# Reading a minibinder's interface with an OmpR/PhoB-type domain

The surface this binder covers is a largely helical patch, where valines and aromatic rings lie among positively charged side chains beside a short loop. It belongs to an OmpR/PhoB-type domain-containing protein from a Gammaproteobacteria bacterium.

Target sequence: MTENAQQCSEWKDVKIDHRSRRVYCCFREIAISPREYRILELLIKNPGKVFSREEIITSVWGKKVHIGSRVIDVYVRRLRKALNSNNSCQFGIRTARSFGYSIDYIK

Starting minibinder, 93 residues: HEEEEEKEEIIEPLVDVAIQFLAIKIAEEQGEEKLEDIDITETVTVKDGVTYMTATANGLTPDISAKSIYDKTVTYDGKTYKVDPGYKFTPIQ

Co-folded model of the target and the binder:
């Protein structure tokens, strides 16, 4: 992880350049929506922490939205697909059944 | 420069609309467990300044249109819905 004053977040093979809003997995840029980007940003800054669906909604959409908590499952599926588009990675978004999601090492 | 920003500003909210509408309808009509398996395919067309999106998941195919980021509608199963800022879908017939 790069700890200098630059505006990047990095965990394993995932890097987020916050200035350009570009996401890299295994050194290749991946295409994700702004909502998927915000979810990834939230998870990667706290590796291993399980975020509830409600916490993800509040962090990404705010408090004044009419989004069912299970909608997060749809966004997570799309994000997983994007993260695996270039090859299998040694990490992934883990489903903590009944609790929510985290980003973890899975190999 | 500004034209590219306007296109991104309209299209990306429409993807959000599609995901949220489809998730609601799939949960209502097919069951919440089906949300774990959905994969959304969307097609976008711009005609006469209006952006149209057809999105499909689990055999459901809502049509979404946007005259601006503040004026979006969804048509599904013969009903039309206005998209409110909090992603609330209000029938307008």

All structures here are models, so every effect on binding is a prediction, not a measurement. Each mutant is compared with the parent, the best design up to that point. Replacements are always in the binder, and the residues they touch are the target's.

## The first helix and its neighbors

What follows from Ile19→Asp/Gln20→Asp/Glu32→Gln? Ile19 rests on Val74, Tyr75 and Arg78, Gln20 lies against Ile67 and Val71, and Glu32 grazes Arg70. The mutant is predicted to bind worse and has no reliable placement. Two carboxylates facing largely nonpolar surface are a plausible cause, though no replacement is isolated.

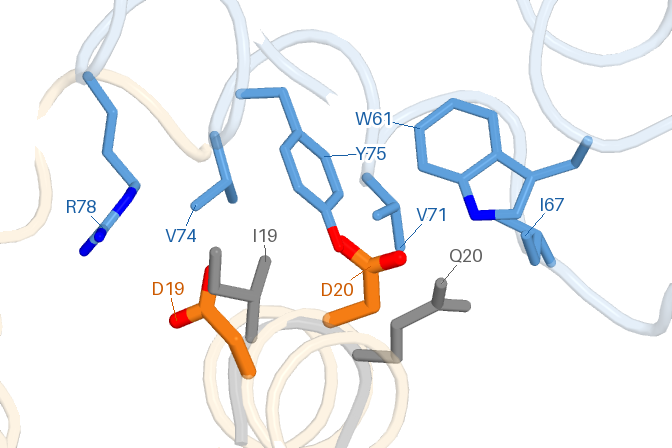
Gln20→Asp and Ile19→Asp, overlaid on the parent's pose near Ile67, Val71, Val74 and Tyr75, with old side chains gray, new ones orange and target residues blue. Each close-up shows one of several predicted models, with close polar atoms joined by dashes; the discussion ignores those that don't recur across predictions.

Does Val15→Thr matter, when Val15 only brushes Arg78? It is computed to be unfavorable, and the binding arrangement becomes uncertain. Threonine is more polar and similar in size, but so faint a contact does not explain the result.

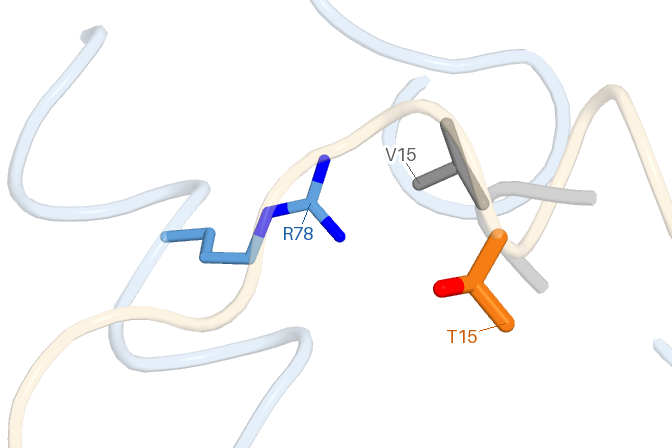
Val15→Thr beside the target's Arg78.

How does Gln20→Lys/Glu32→Gln/Glu36→Arg fare? Gln20 contacts Ile67 and Val71, Glu32 skims Arg70, and Glu36 forms a salt bridge with that arginine. This mutant comes out behind in the prediction, without a dependable pose. Together the replacements add positive charge, which an arginine-rich surface probably repels.

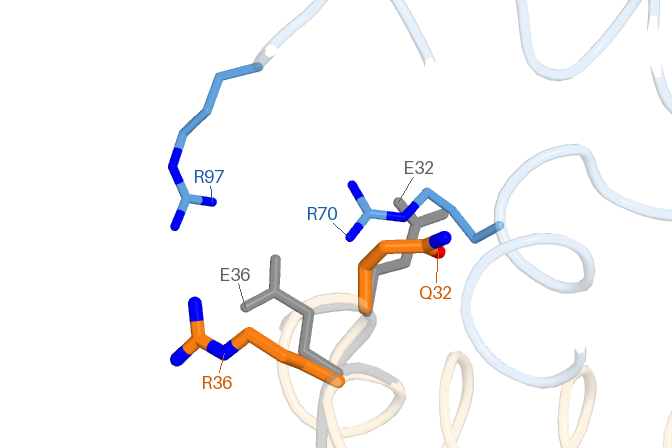
Glu36→Arg and Glu32→Gln, overlaid on the parent's pose near Arg70 and Arg97.

What does Asp16→Gln do? Asp16 lies against Arg35, pairs with its charge and hydrogen-bonds to Tyr75. The replacement is predicted to impair binding, leaving the docking unresolved. Glutamine can hydrogen-bond, but it is longer and neutral, so the loss of the salt bridge is a likely reason.

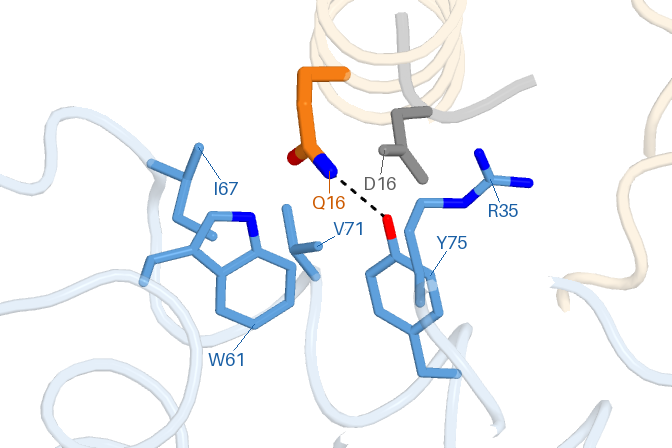
Asp16→Gln among Arg35, Trp61 and Tyr75.

Consider Ile19→Asp/Asp37→Trp, where Ile19 covers Val74, Tyr75 and Arg78, and Asp37 hardly reaches Arg77: what results? A predicted loss, with no trustworthy complex. Both mutants carrying Asp19 fall behind, which suggests that this site prefers hydrocarbon, although neither tests it alone.

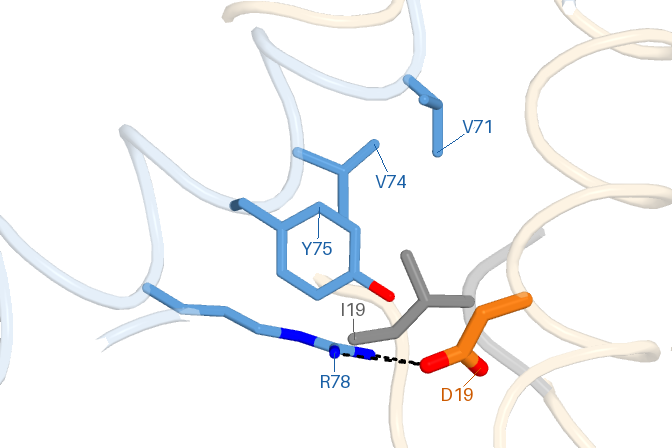
Ile19→Asp facing Val71, Val74, Tyr75 and Arg78.

Where does Asp16→Leu/Tyr87→Phe land? Asp16 engages Arg35 and Tyr75, while Tyr87 leans on Trp61 and Ile67. The pair is computed to be unfavorable, and the model cannot settle on a position. Leucine offers neither charge nor side-chain hydrogen bonds, which may suffice to explain this; the effect of removing the tyrosine hydroxyl cannot be separated.

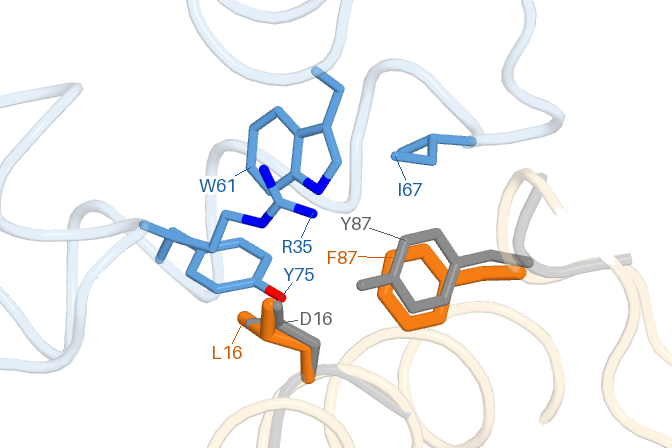
Asp16→Leu and Tyr87→Phe, overlaid on the parent's pose near Arg35, Trp61, Ile67 and Tyr75.

## The strands and the long loop

What is the effect of Glu42→Met, at a first-strand residue that forms a salt bridge with Arg78? Binding is predicted to be worse, and no convincing pose emerges. Methionine is similarly long and flexible but uncharged, so the carboxylate is probably what counts.

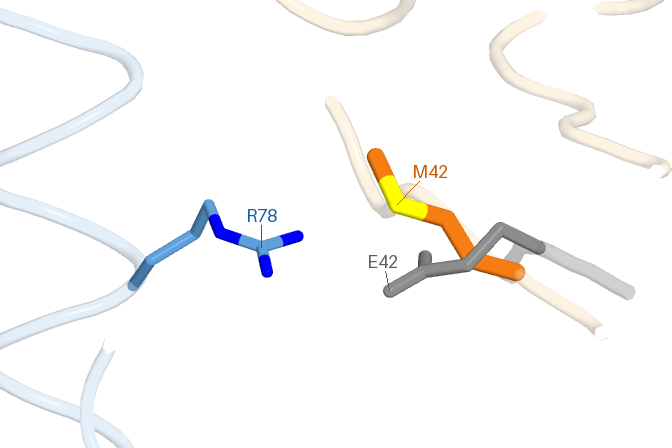
Glu42→Met, overlaid on the parent's pose beside Arg78.

How about Asp16→Asn/Leu35→Val/Tyr87→Phe? Asp16 bonds to Arg35 and Tyr75, Leu35 sits against Arg70, and Tyr87 meets Trp61 and Ile67. The prediction puts this mutant behind, with its placement in doubt. Asparagine keeps aspartate's shape without its charge, so the result fits a need for an acid at 16, though the other replacements may contribute.

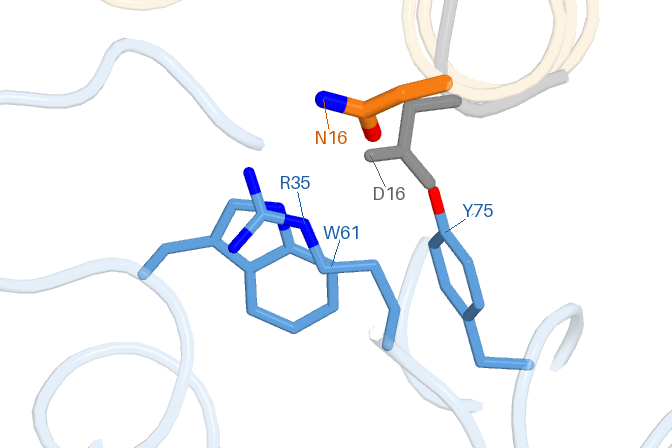
Asp16→Asn near Arg35, Trp61 and Tyr75.

What comes of Ile38→Val? This loop isoleucine touches Val74 and makes a backbone hydrogen bond to Arg77. The result is a large predicted gain, and the mutant becomes the parent. Val38 keeps the Val74 contact but not the hydrogen bond. The binder's Asp39 gains a salt bridge to Arg77, and its Glu12 trades contact with Pro34 for a salt bridge to Arg35. One less carbon may let the loop settle where its charges pair better.

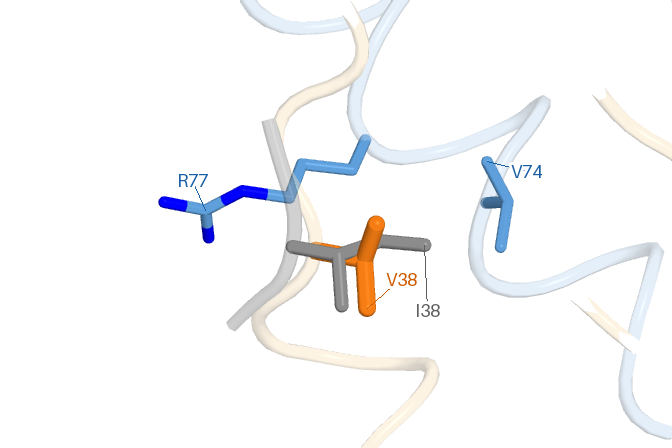
Ile38→Val beside Val74 and Arg77.

And Glu32→Ala, now that Glu32 lies against Arg70? It comes out far behind in the prediction. Alanine scarcely reaches the arginine, the binder shifts, and its Lys88 loses contact with His66. A long, acidic side chain seems to help hold this edge in place.

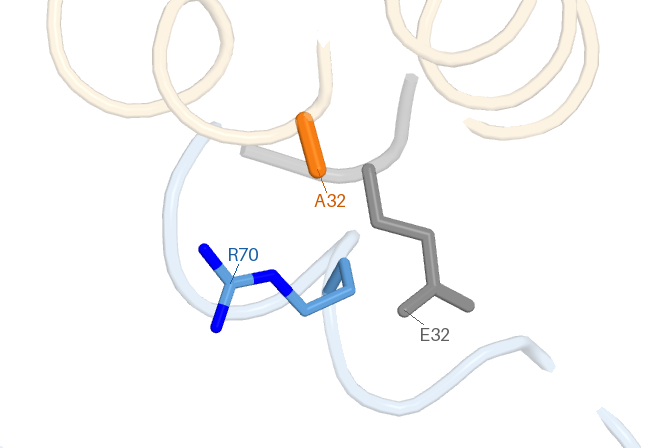
Glu32→Ala next to Arg70.

What happens with Glu32→Gly/Val38→Ile, at residues touching Arg70 and Val74 respectively? The combination is predicted to impair binding. Gly32 makes a backbone hydrogen bond to Arg70, and Ile38 still meets Val74. The binder's Glu12 regains Pro34, but its Asp39 loses the bridge to Arg77. That reversal fits the idea that valine helps position the loop, although removing Glu32 could also be responsible.

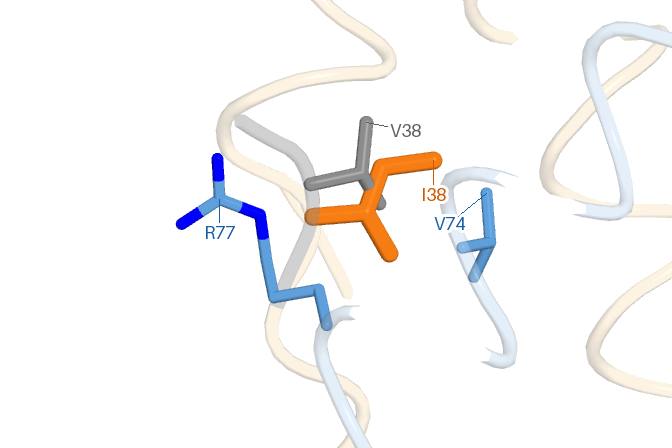
Val38→Ile beside Val74 and Arg77.

How does Glu33→Arg play out, given that Glu33 has only glancing contact with Arg70? It is computed to be strongly unfavorable, yielding no credible docking. Charges act beyond touching distance, so turning an acid into a base near Arg70 probably creates repulsion.

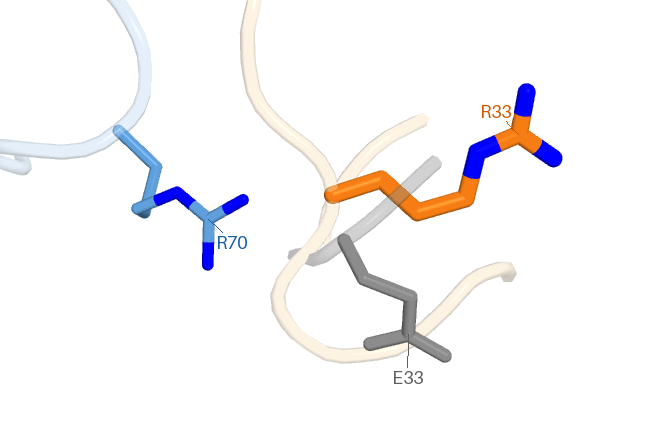
Glu33→Arg, overlaid on the parent's pose near Arg70.

## The helical face and its rim

What does Pro13→Asn/Ala23→Leu bring? Both lie in the first helix, where Pro13 has no steady partner and Ala23 touches Val71. The pair is predicted to improve binding and is carried forward. Asn13 hydrogen-bonds to Arg35, and Leu23 spans Arg70, Val71 and Val74.

The pose shifts: the binder's Glu8 pairs with Arg21, Glu12 touches Pro34, and Asp16 bonds to Trp61, while Ile19 leaves Arg78 and Gln20 leaves Ile67 and Tyr75. Leucine may fill spare nonpolar space, and removing proline may steady the helix, but their shares are unknown.

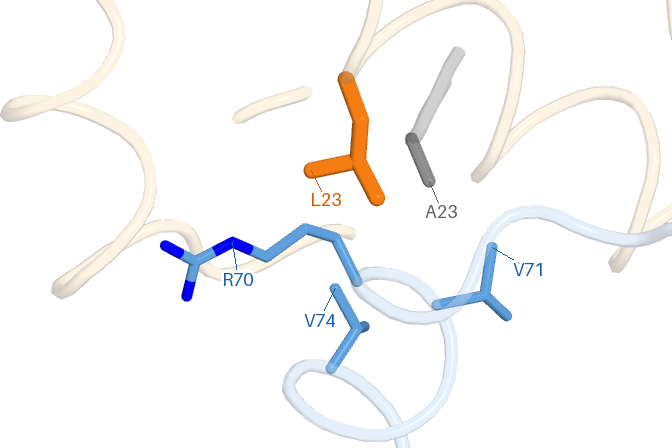
Ala23→Leu against Arg70, Val71 and Val74.

Where does Gln20→Asn/Ile40→Val/Asp63→Asn rank? Gln20 touches Val71 and bonds to the Gly68 backbone, Ile40 touches Val74 and makes a backbone hydrogen bond to Arg78, and Asp63 has no lasting contact. Predicted binding is about unchanged, so the parent stays. Asn20 keeps the Gly68 bond without Val71, and Val40 keeps both interactions. The binder's Val15 and Val38 gain contacts with Tyr75 and Val74, perhaps offsetting those lost from its Glu8, Asn13 and Tyr87.

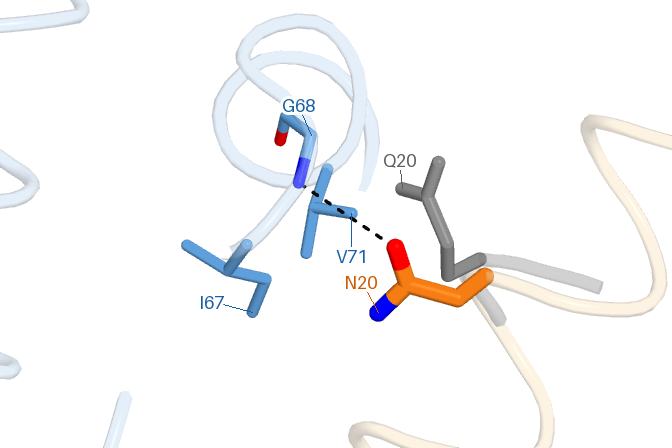
Gln20→Asn near Ile67, Gly68 and Val71.

What about Glu12→Phe/Asn13→Gly/Glu42→Trp? Glu12 touches Pro34 and pairs with Arg35, Asn13 also bonds to Arg35, and Glu42 pairs with Arg78. The predicted loss is large, and the binder finds no clear position. Bulky rings replace two salt-bridging acids, and glycine may loosen the helix; any of these could contribute.

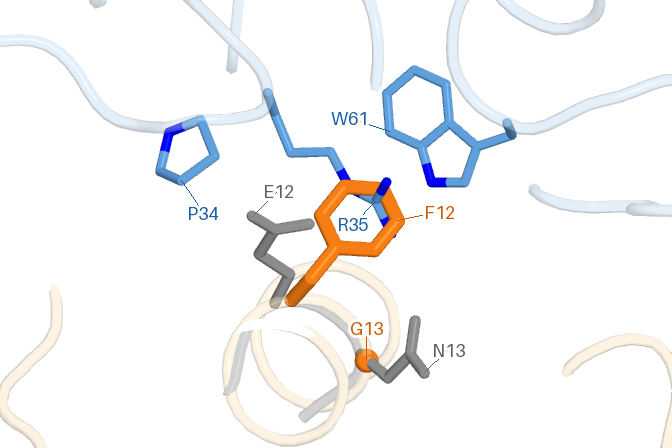
Glu12→Phe and Asn13→Gly, overlaid on the parent's pose near Pro34, Arg35 and Trp61.

How does Ile40→Val/Ile64→Leu/Lys88→Arg compare? Ile40 engages Val74 and Arg78, whereas Ile64 and Lys88 have no consistent target contact. This mutant comes out ahead in the prediction and becomes the parent. Val40 preserves both interactions, Leu64 remains off the interface, and Arg88 lies against His66.

The binder's Val15 gains Tyr75, and Gln20 gains Ile67 and a bond to the His66 backbone. Its Glu8–Arg21, Asn13–Arg35 and Asp16–Ile67 contacts disappear. A closer fit to the target's loop may explain the gain, but no single replacement can claim it.

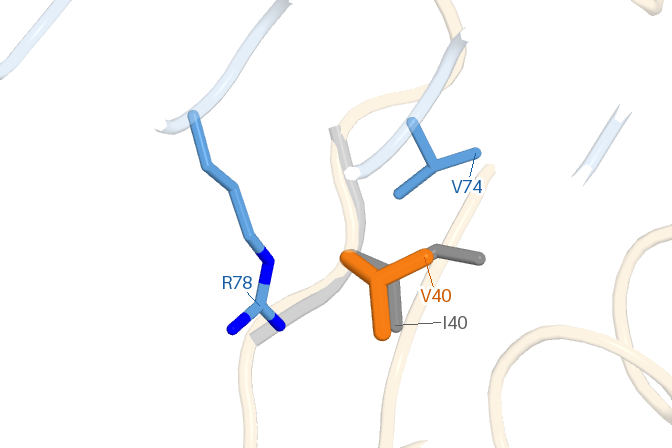
Ile40→Val beside Val74 and Arg78.

What follows Tyr87→Met, in the strand where Tyr87 rests on Val65 and Ile67? The prediction is essentially level, and tyrosine stays. Methionine only skims His66 and Ile67, and the binder's Gln20 loses its contacts with both. The contacts do not explain why this costs so little.

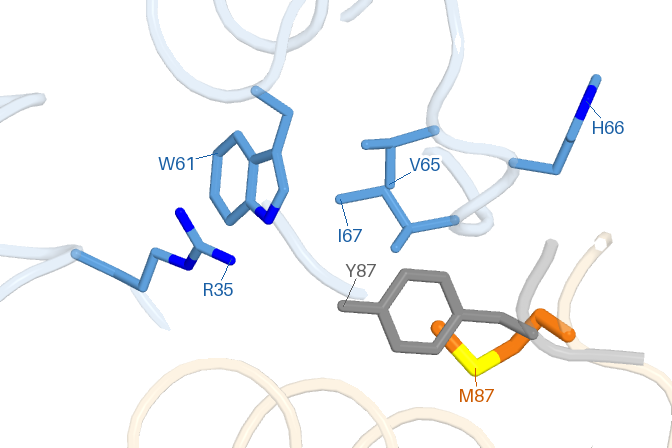
Tyr87→Met near Val65, His66 and Ile67.

What does Leu35→Ile change, where Leu35 lies along Arg70? It is computed to be roughly neutral, and the parent is retained. Isoleucine makes the same contact, suggesting that either isomer can cover the arginine's hydrocarbon stem.

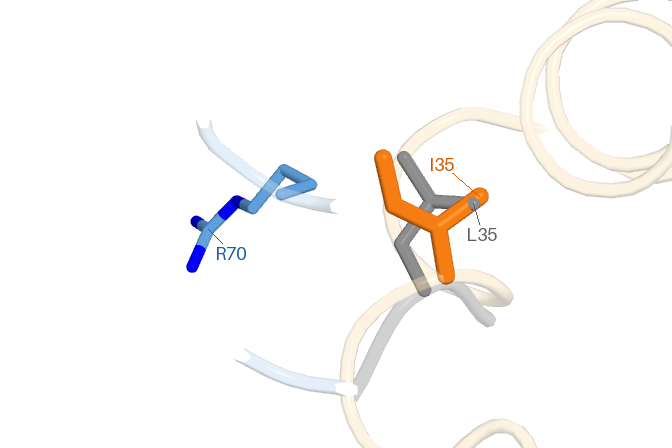
Leu35→Ile against Arg70.

## The whole interface

The best design carries Pro13→Asn/Ala23→Leu/Ile38→Val/Ile40→Val/Ile64→Leu/Lys88→Arg. It is predicted to bind far better than the starting design, with a confidently modeled interface.

Final sequence: HEEEEEKEEIIENLVDVAIQFLLIKIAEEQGEEKLEDVDVTETVTVKDGVTYMTATANGLTPDLSAKSIYDKTVTYDGKTYKVDPGYRFTPIQ

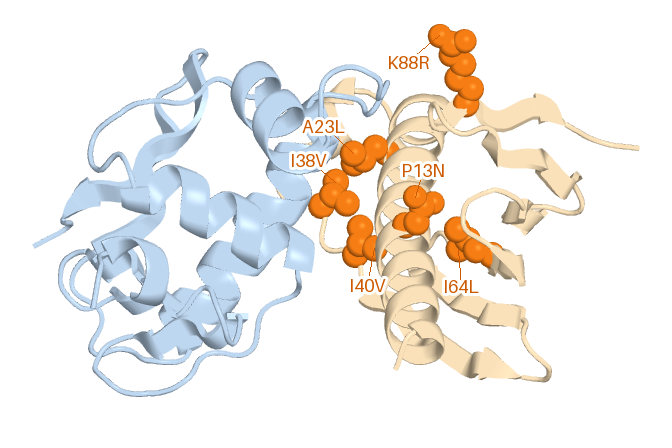
The final complex, with the target pale blue, the binder pale orange and side chains that differ from the start as orange spheres.

The predictions favor a nonpolar center ringed by acids. Binder residues Val15, Ile19, Leu23 and Val40 cover the target's Val71, Val74 and Tyr75, with leucine or isoleucine at 35 against Arg70. Valine is preferred to isoleucine at 38, perhaps through loop positioning, since it has no steady contact in the final model.

Around that center, the binder's Asp16 pairs with Arg35 and bonds to Trp61 and Tyr75, Glu42 pairs with Arg78, Asp37 with Arg77, and Asp39 with Arg77 and Lys81. Its Gln20, Tyr87 and Arg88 meet the target's loop from Val65 to Gly68, with some latitude at 87.

The predictions argue against neutralizing Asp16 or Glu42, trimming Glu32, making Val15 polar, or placing arginine at 33 near the target's Arg70. On evidence from combined replacements only, they also discourage charged side chains at 19 and 20.